# Fitting a helical minibinder to a LexA family protein

This site on a LexA family protein from Bacillales posed a mixed chemical problem. One part was helical, with hydrophobic side chains set among charged ones, while the other was an N-terminal loop bearing aromatic rings and arginines. A 74-residue minibinder had to complement both surfaces with its two helices.

The target sequence, possibly a single domain of the protein: MTMYYNFRRPSRAERVMAQEEEILLIIKDYYSKKGYSPTVREIAKKSQVSSTSTVLRYLNRLQDKGKISWETKMPRTIKVNTNII

The starting binder: SRRLLRLDAELKEIERQIAAASAHYAGLKADGSVSVTKLLQAFRAMQRRKKGLYDEMERVYKQYQREKARLANQ

Predicted structure:
């Protein structure tokens, strides 16, 4: 039996969402180990993203979605909002 | 096509595992009773496996398309 496959790779939106989830876990992991927030540069190193400006874009997206809070001009102020309800 | 069906099934399973992991750690507090490091490692491993499955499926699909086109020219 021959089957027709319309194979598609993940969309850009799906890849962005996966990267956002990894960044959230990186922040949580850093807190669990250090007791304080990572800097943007530290997130970039752990996420294998070569640019801090790229990390900043992801952090802004996460903040717009209400998943983190941070003061962009102040180092080590990133907090992950709990989605308890 | 059997190979594509097997790869598709593996992809659906890994996507299910990723979704379950994501839901689990979306509700976590950083209280130290749960190993966030192990969750991050598992998430990365599942994402790498997902990528590998997509890469293999694309290779098999492209090979199938080339064979189909060749037969159509006979």
């Amino acid at each position: 039996m021959t089957m027709y496959y319309n194979f598609r790779r993940p969309s850009r939106a799906e890849r962005v969402m996966a990267q956002e989830e990894e960044i959230l876990l990186i922040i949580k992991d850093y807190y669990s180990k250090k007791g304080y927030s990572p800097t943007v540069r530290e997130i970039a190193k752990k996420s294998q993203v070569s640019s801090t400006s790229t990390v900043l874009r992801y952090l802004n997206r996460l903040q717009d979605k209400g998943k983190i809070s941070w003061e962009t001009k102040m180092p080590r102020t990133i907090k992950v909002n709990t989605n308890i309800i | 096509s059997r190979r594509l069906l097997r790869l598709d099934a593996e992809l659906k399973e890994i996507e299910r595992q990723i979704a379950a992991a994501s839901a689990h750690y979306a509700g976590l507090k950083a209280d130290g009773s749960v190993s966030v490091t192990k969750l991050l490692q598992a998430f990365r491993a599942m994402q790498r496996r997902k990528k590998g499955l997509y890469d293999e499926m694309e290779r098999v699909y492209k090979q199938y398309q080339r064979e189909k086109a060749r037969l159509a020219n006979q």

All structures and changes in binding described here came from computation, not experiment. Target residues are labelled as such, and all others belong to the binder.

## The first helix and the target's N-terminal loop

In round 1, the binder with E13→Q was predicted to bind about as avidly as the starting design, which remained the running best. Neither side chain made steady contact with the target, so the lost charge apparently had no partner there.

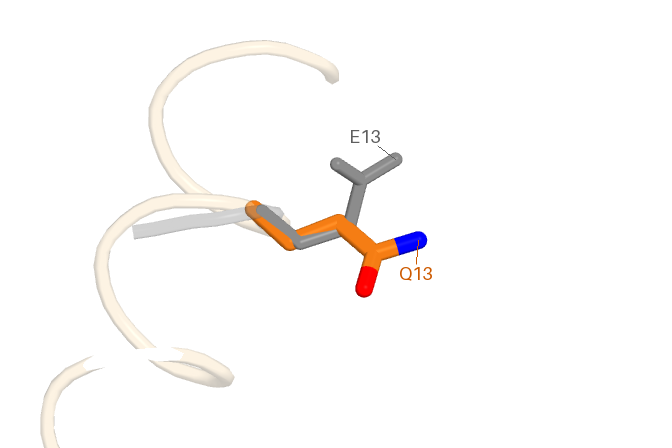
E13→Q, with the old side chain gray and the new one orange; target residues, blue in close-ups, are too distant to be drawn here. In every panel, a dashed line is a polar contact in that particular model; some don't hold up in repeat predictions, and the text doesn't count them.

Round 2 tried E15→Q + Y61→F, which the prediction placed level with the running best. Position 15 had no steady contact. Y61, on the second helix, had packed against target Y5 and F7 and hydrogen-bonded to the backbone of target Y5. Phenylalanine, lacking the hydroxyl, only grazed target Y5, so that bond seemed dispensable.

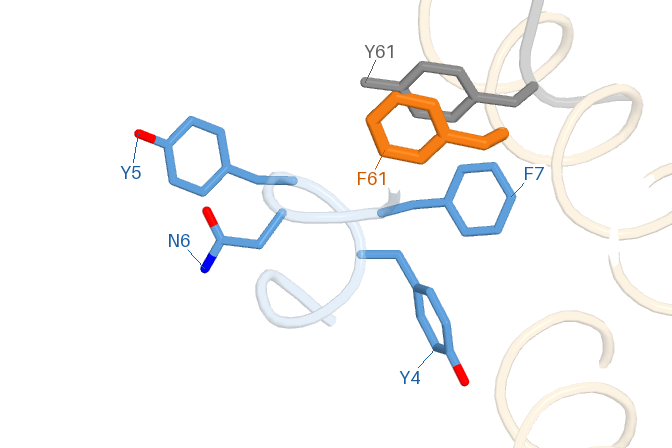
Y61→F beside target Y4, Y5, N6 and F7.

The predicted effect of L5→I + S22→T in round 3 was neither stronger nor weaker binding. Isoleucine lost leucine's packing against target M3 and Y5, while threonine's extra methyl came with closer contact to target E21, and M57 reached target Y5. These changes may have been minor or may have cancelled.

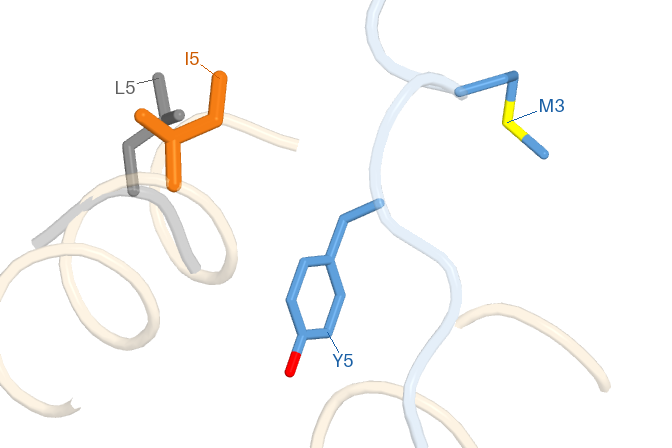
L5→I beside target M3 and Y5.

## Along the second helix

With D55→T + Y61→Q in place in round 4, the binder was expected to bind worse. Threonine could not keep the salt bridge from D55 to target R9, and glutamine held target F7 but released target Y5. Y54 also lost its backbone hydrogen bond to target R9, although F43 gained contact with target A18. A looser hold on the loop was a plausible cause, but neither replacement could be singled out.

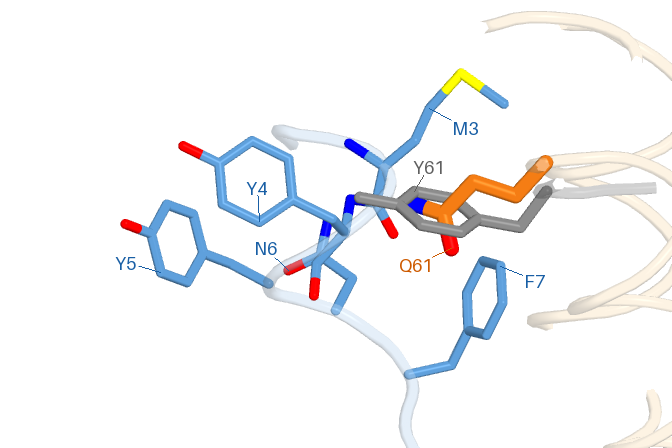
Y61→Q beside target M3, Y4, Y5, N6 and F7.

Where L40→I + R44→G was made, in round 5, predicted affinity fell steeply, and the binder could not be placed reliably. L40 had nestled against target L25, I26 and D29. R44 had formed a salt bridge with target E22 and a hydrogen bond to the backbone of target K46. Glycine removes that side chain and destabilizes helices, while isoleucine branches closer to the backbone than leucine, so either could have contributed.

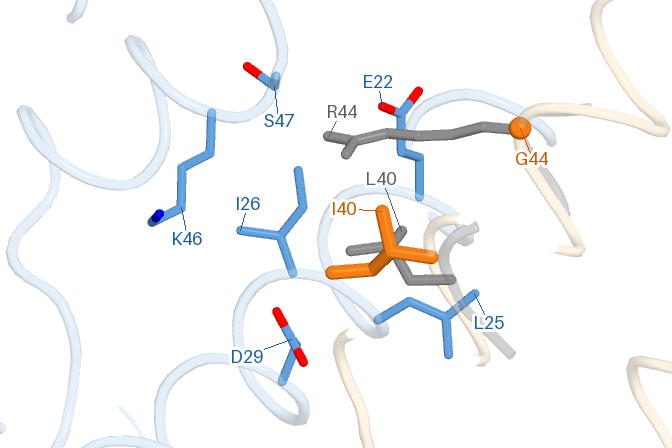
L40→I + R44→G, laid onto the earlier pose, with target E22, L25, I26, D29, K46 and S47.

When round 6 introduced Y54→D, the prediction was much looser binding, with no trustworthy arrangement of the complex. The tyrosine had lain against target F7, R9 and P10. Aspartate might seem a natural partner for arginine, but it probably could not replace the ring's broad packing surface.

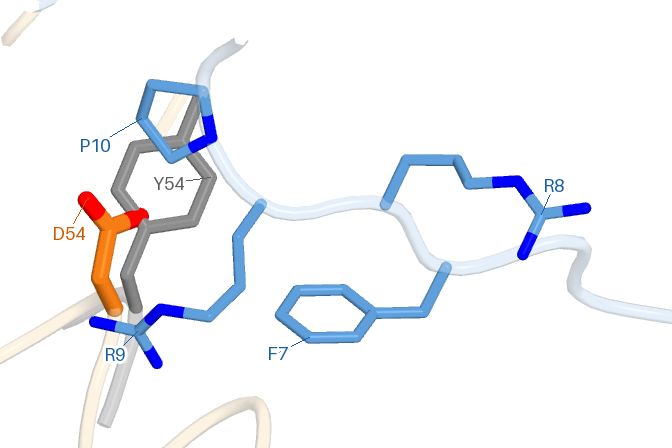
Y54→D, laid onto the earlier pose, with target F7, R8, R9 and P10.

## Along the first helix

In round 7, the binder with Y25→F was predicted to bind more avidly than the running best. Phenylalanine kept the packing against target L25 and the backbone hydrogen bond to target K28, and added contact with target E21. Without its hydroxyl, the ring may have settled more easily against the target helix. This replacement was carried forward.

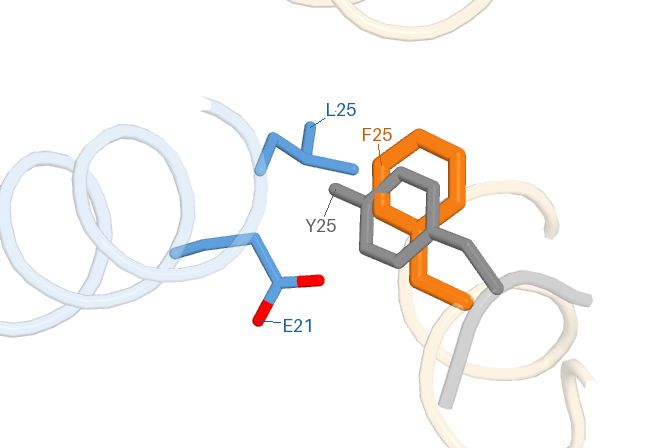
Y25→F beside target E21 and L25.

Round 8 tested K12→E, which the prediction placed far below the new running best. Neither residue touched the target steadily, and T37 even gained a hydrogen bond to target K33, so the contacts did not explain the loss. One possibility was repulsion from D8, E13 and E15 on the same binder helix.

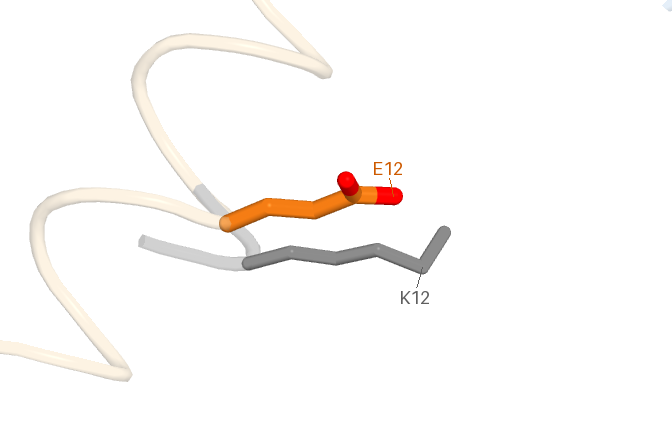
K12→E, with no target residue near enough to be drawn.

## Around the loop's aromatic rings

The computed effect of E15→Q + M57→Q in round 9 was much weaker binding. Position 15 still lacked a steady partner. M57 had rested against target F7, and glutamine kept that contact while also packing against and hydrogen-bonding to target Y5. The added contacts may not have repaid the cost of putting a polar amide among aromatic rings.

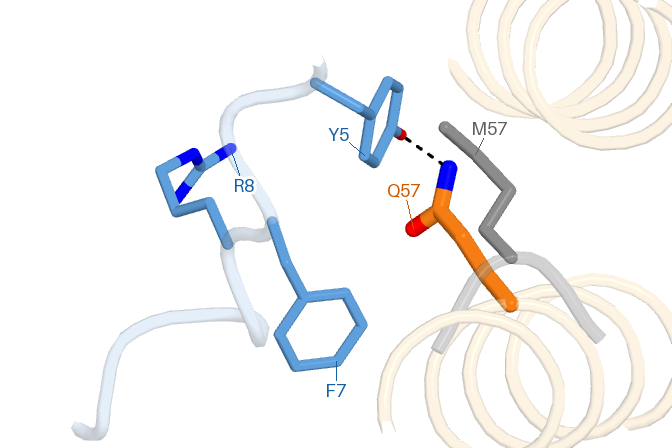
M57→Q beside target Y5, F7 and R8.

With M57→Q + Y61→F in place in round 10, the binder was expected to bind far worse. Q57 still met target F7, but position 61 lost that ring and merely brushed target Y5, while Y54 gained contact with target R8. Altering two neighbors of target F7 together may have weakened its nonpolar cover.

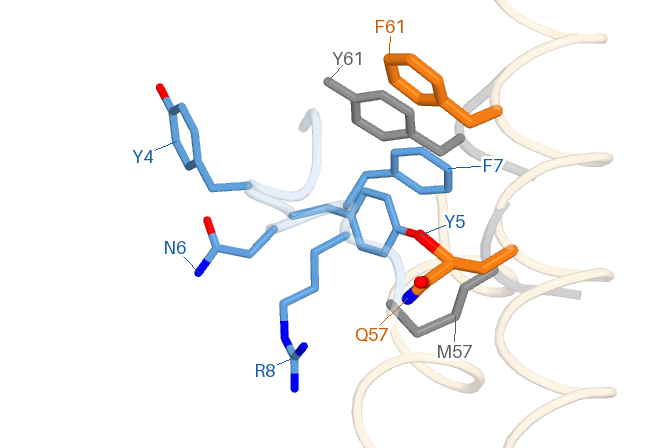
M57→Q + Y61→F beside target Y4, Y5, N6, F7 and R8.

Where E15→Q was made alone, in round 11, predicted affinity was preserved, and the running best stood. Position 15 again made no steady contact, though M57 reached target Y5. This pointed to M57→Q as the likelier liability in round 9.

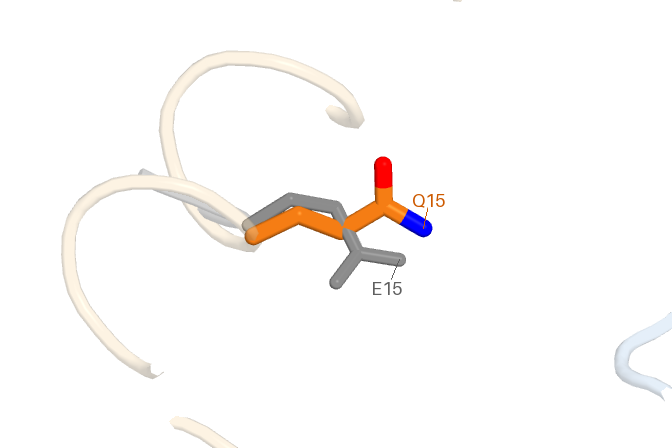
E15→Q, with no target residue near enough to be drawn.

When round 12 introduced Q47→M + M57→Q, the prediction was much looser binding. Q47 had only skimmed target A18, whereas M57 had packed against target F7. The variant had no dependable pose, leaving the role of the new methionine unclear.

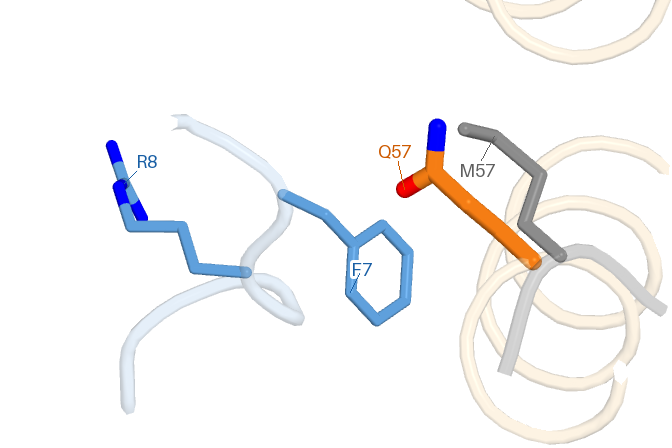
M57→Q, laid onto the earlier pose, with target F7 and R8.

In round 13, the binder with M57→Q alone was predicted to bind less avidly than the running best. Contact with target F7 survived, but Y54 lost its backbone hydrogen bond to target R9. Methionine and glutamine are similar in length, so polarity was the probable difficulty. The loss was smaller than in the paired rounds, suggesting that the accompanying replacements had deepened it.

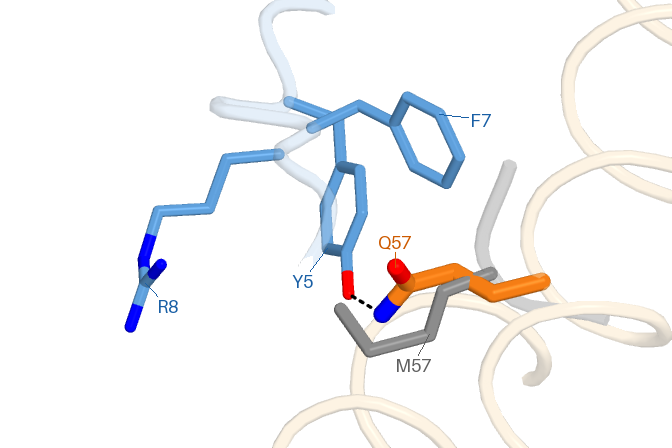
M57→Q beside target Y5, F7 and R8.

Round 14 tried L4→F, which the prediction placed level with the running best. Leucine had made only glancing contact with target M3. The larger ring packed against target M3, Y4 and F7, and both S1 and Y64 engaged target Y4. Contacts with a presumably mobile chain end may have been worth little, and the replacement was not kept.

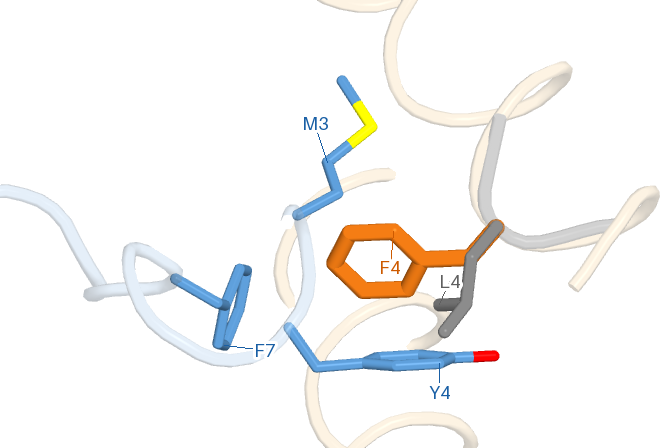
L4→F beside target M3, Y4 and F7.

## Across the helical patch and the loop

The predicted effect of L40→W in round 15 was much weaker binding, and no convincing complex emerged. The space by target L25, I26 and D29 that had accommodated leucine was probably too tight for an indole ring. A need for leucine's particular shape would also fit round 5.

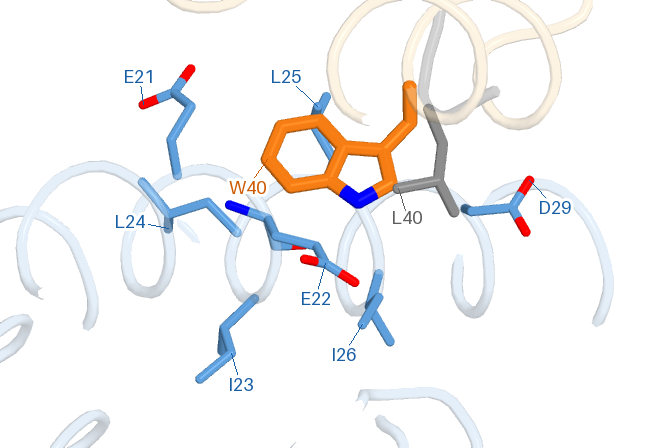
L40→W, laid onto the earlier pose, with target E21, E22, I23, L24, L25, I26 and D29.

With L4→F + E58→V in place in round 16, the binder was expected to bind better, and both replacements joined Y25→F in the running best. F4 made no steady contact this time. Valine gave up the salt bridge from E58 to target R9 but stayed against target F7, offering that ring a nonpolar neighbor.

The binder also shifted. L11 met target Y5, F43 met target A18, and K29 formed a salt bridge with target E21. Meanwhile, F25 left target E21 and L25, and T37 lost its backbone hydrogen bond to target D29. Since L4→F alone had been neutral, E58→V presumably mattered, but whether it needed F4 was untested.

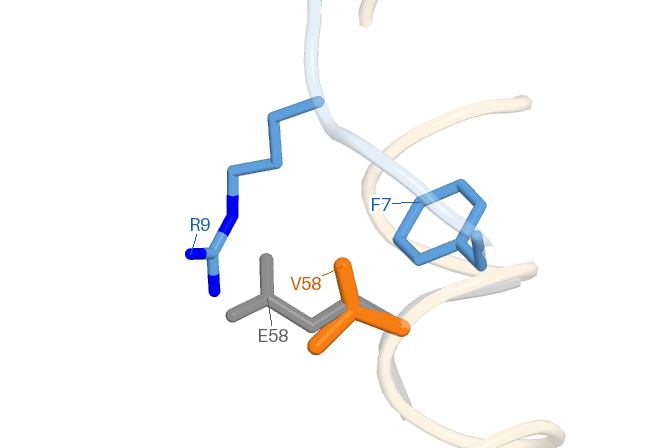
E58→V beside target F7 and R9.

Where Y54→H + Y61→H was made, in round 17, predicted affinity dropped sharply, and the binder's position became uncertain. In the running best, Y54 lay against target P10, and Y61 against target Y5 and F7. Histidine is aromatic but smaller and more polar, and probably covered one or both surfaces poorly.

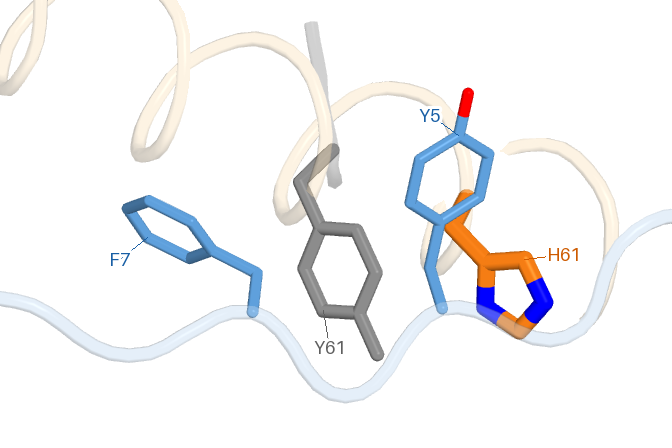
Y61→H, laid onto the earlier pose, with target Y5 and F7.

When round 18 introduced V36→D + T37→Y, the prediction was much looser binding, without a reliable pose. V36 had packed against target K28 and D29, while T37 had hydrogen-bonded to target D29 and touched target K33. Aspartate may have repelled target D29, and tyrosine may have been too long to preserve threonine's hydrogen bond.

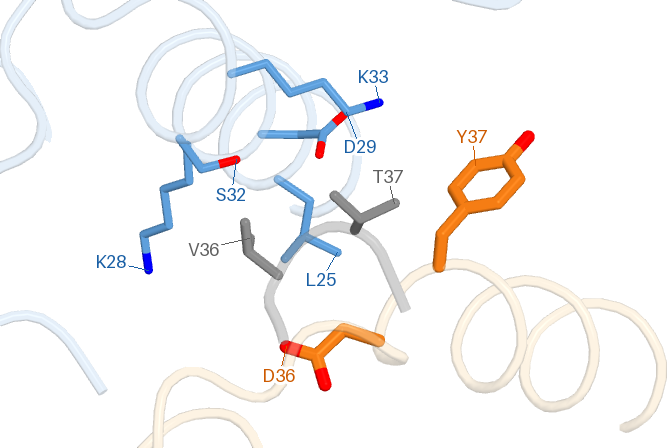
V36→D + T37→Y, laid onto the earlier pose, with target L25, K28, D29, S32 and K33.

In round 19, the binder with L5→I was predicted to bind about as avidly as the running best, which was retained. Position 5 lost contact with target M1, while K12 reached target Y5 and D55 formed a salt bridge with target R9. As in round 3, this edge of the interface seemed tolerant.

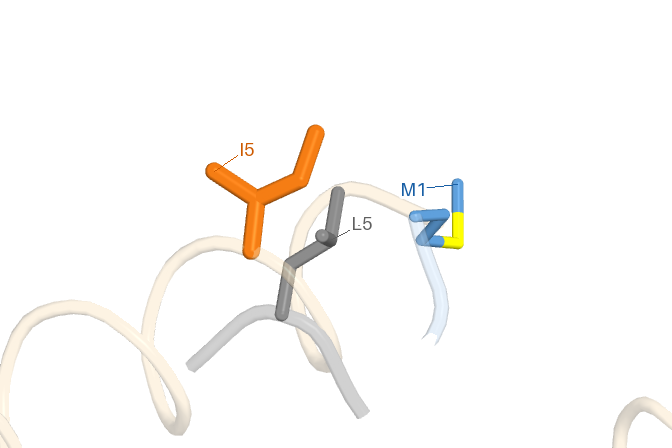
L5→I beside target M1.

## The whole interface

The best design overall came from round 16. It carried L4→F + Y25→F + E58→V and was predicted to bind far better than the start, with a confidently modelled interface.

Its sequence: SRRFLRLDAELKEIERQIAAASAHFAGLKADGSVSVTKLLQAFRAMQRRKKGLYDEMVRVYKQYQREKARLANQ

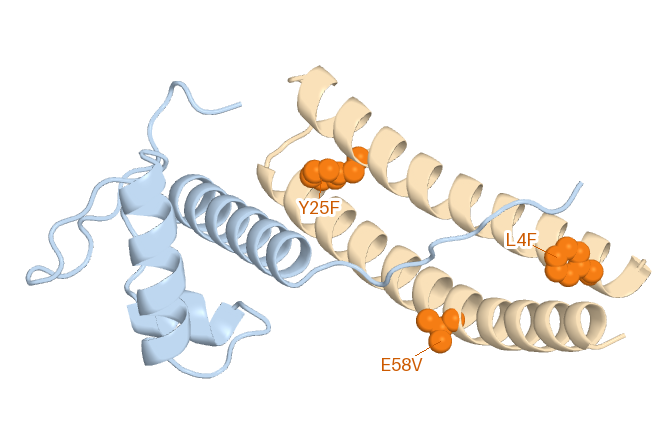
The final complex, with the target pale blue, the binder pale orange and the side chains that differ from the start as orange spheres.

Against the target's helical patch, the predictions favored close nonpolar packing edged by polar partners. L40 and F43 covered target L25, small V36 and hydrogen-bonding T37 met target D29, and positively charged K29 and R44 paired with target E21 and E22, respectively. Phenylalanine was preferred to tyrosine at position 25, although its packing did not survive the shift.

Along the loop, the predictions favored aromatic and hydrophobic side chains: Y54 on target P10, and M57, V58 and Y61 around target F7, with phenylalanine tolerated at 61 in the starting design. D8 and Y64, neither of them varied, supplied hydrogen bonds to target Y5 and the backbone of target M3, respectively.

The predictions argued against great bulk at position 40, aspartate at 54, glutamine at 57 and charge reversal at 12. They also disfavored L40→I + R44→G, V36→D + T37→Y, D55→T + Y61→Q and Y54→H + Y61→H, each judged only as a pair. Overall, they favored side chains that matched the local shape and polarity over those that simply added contacts.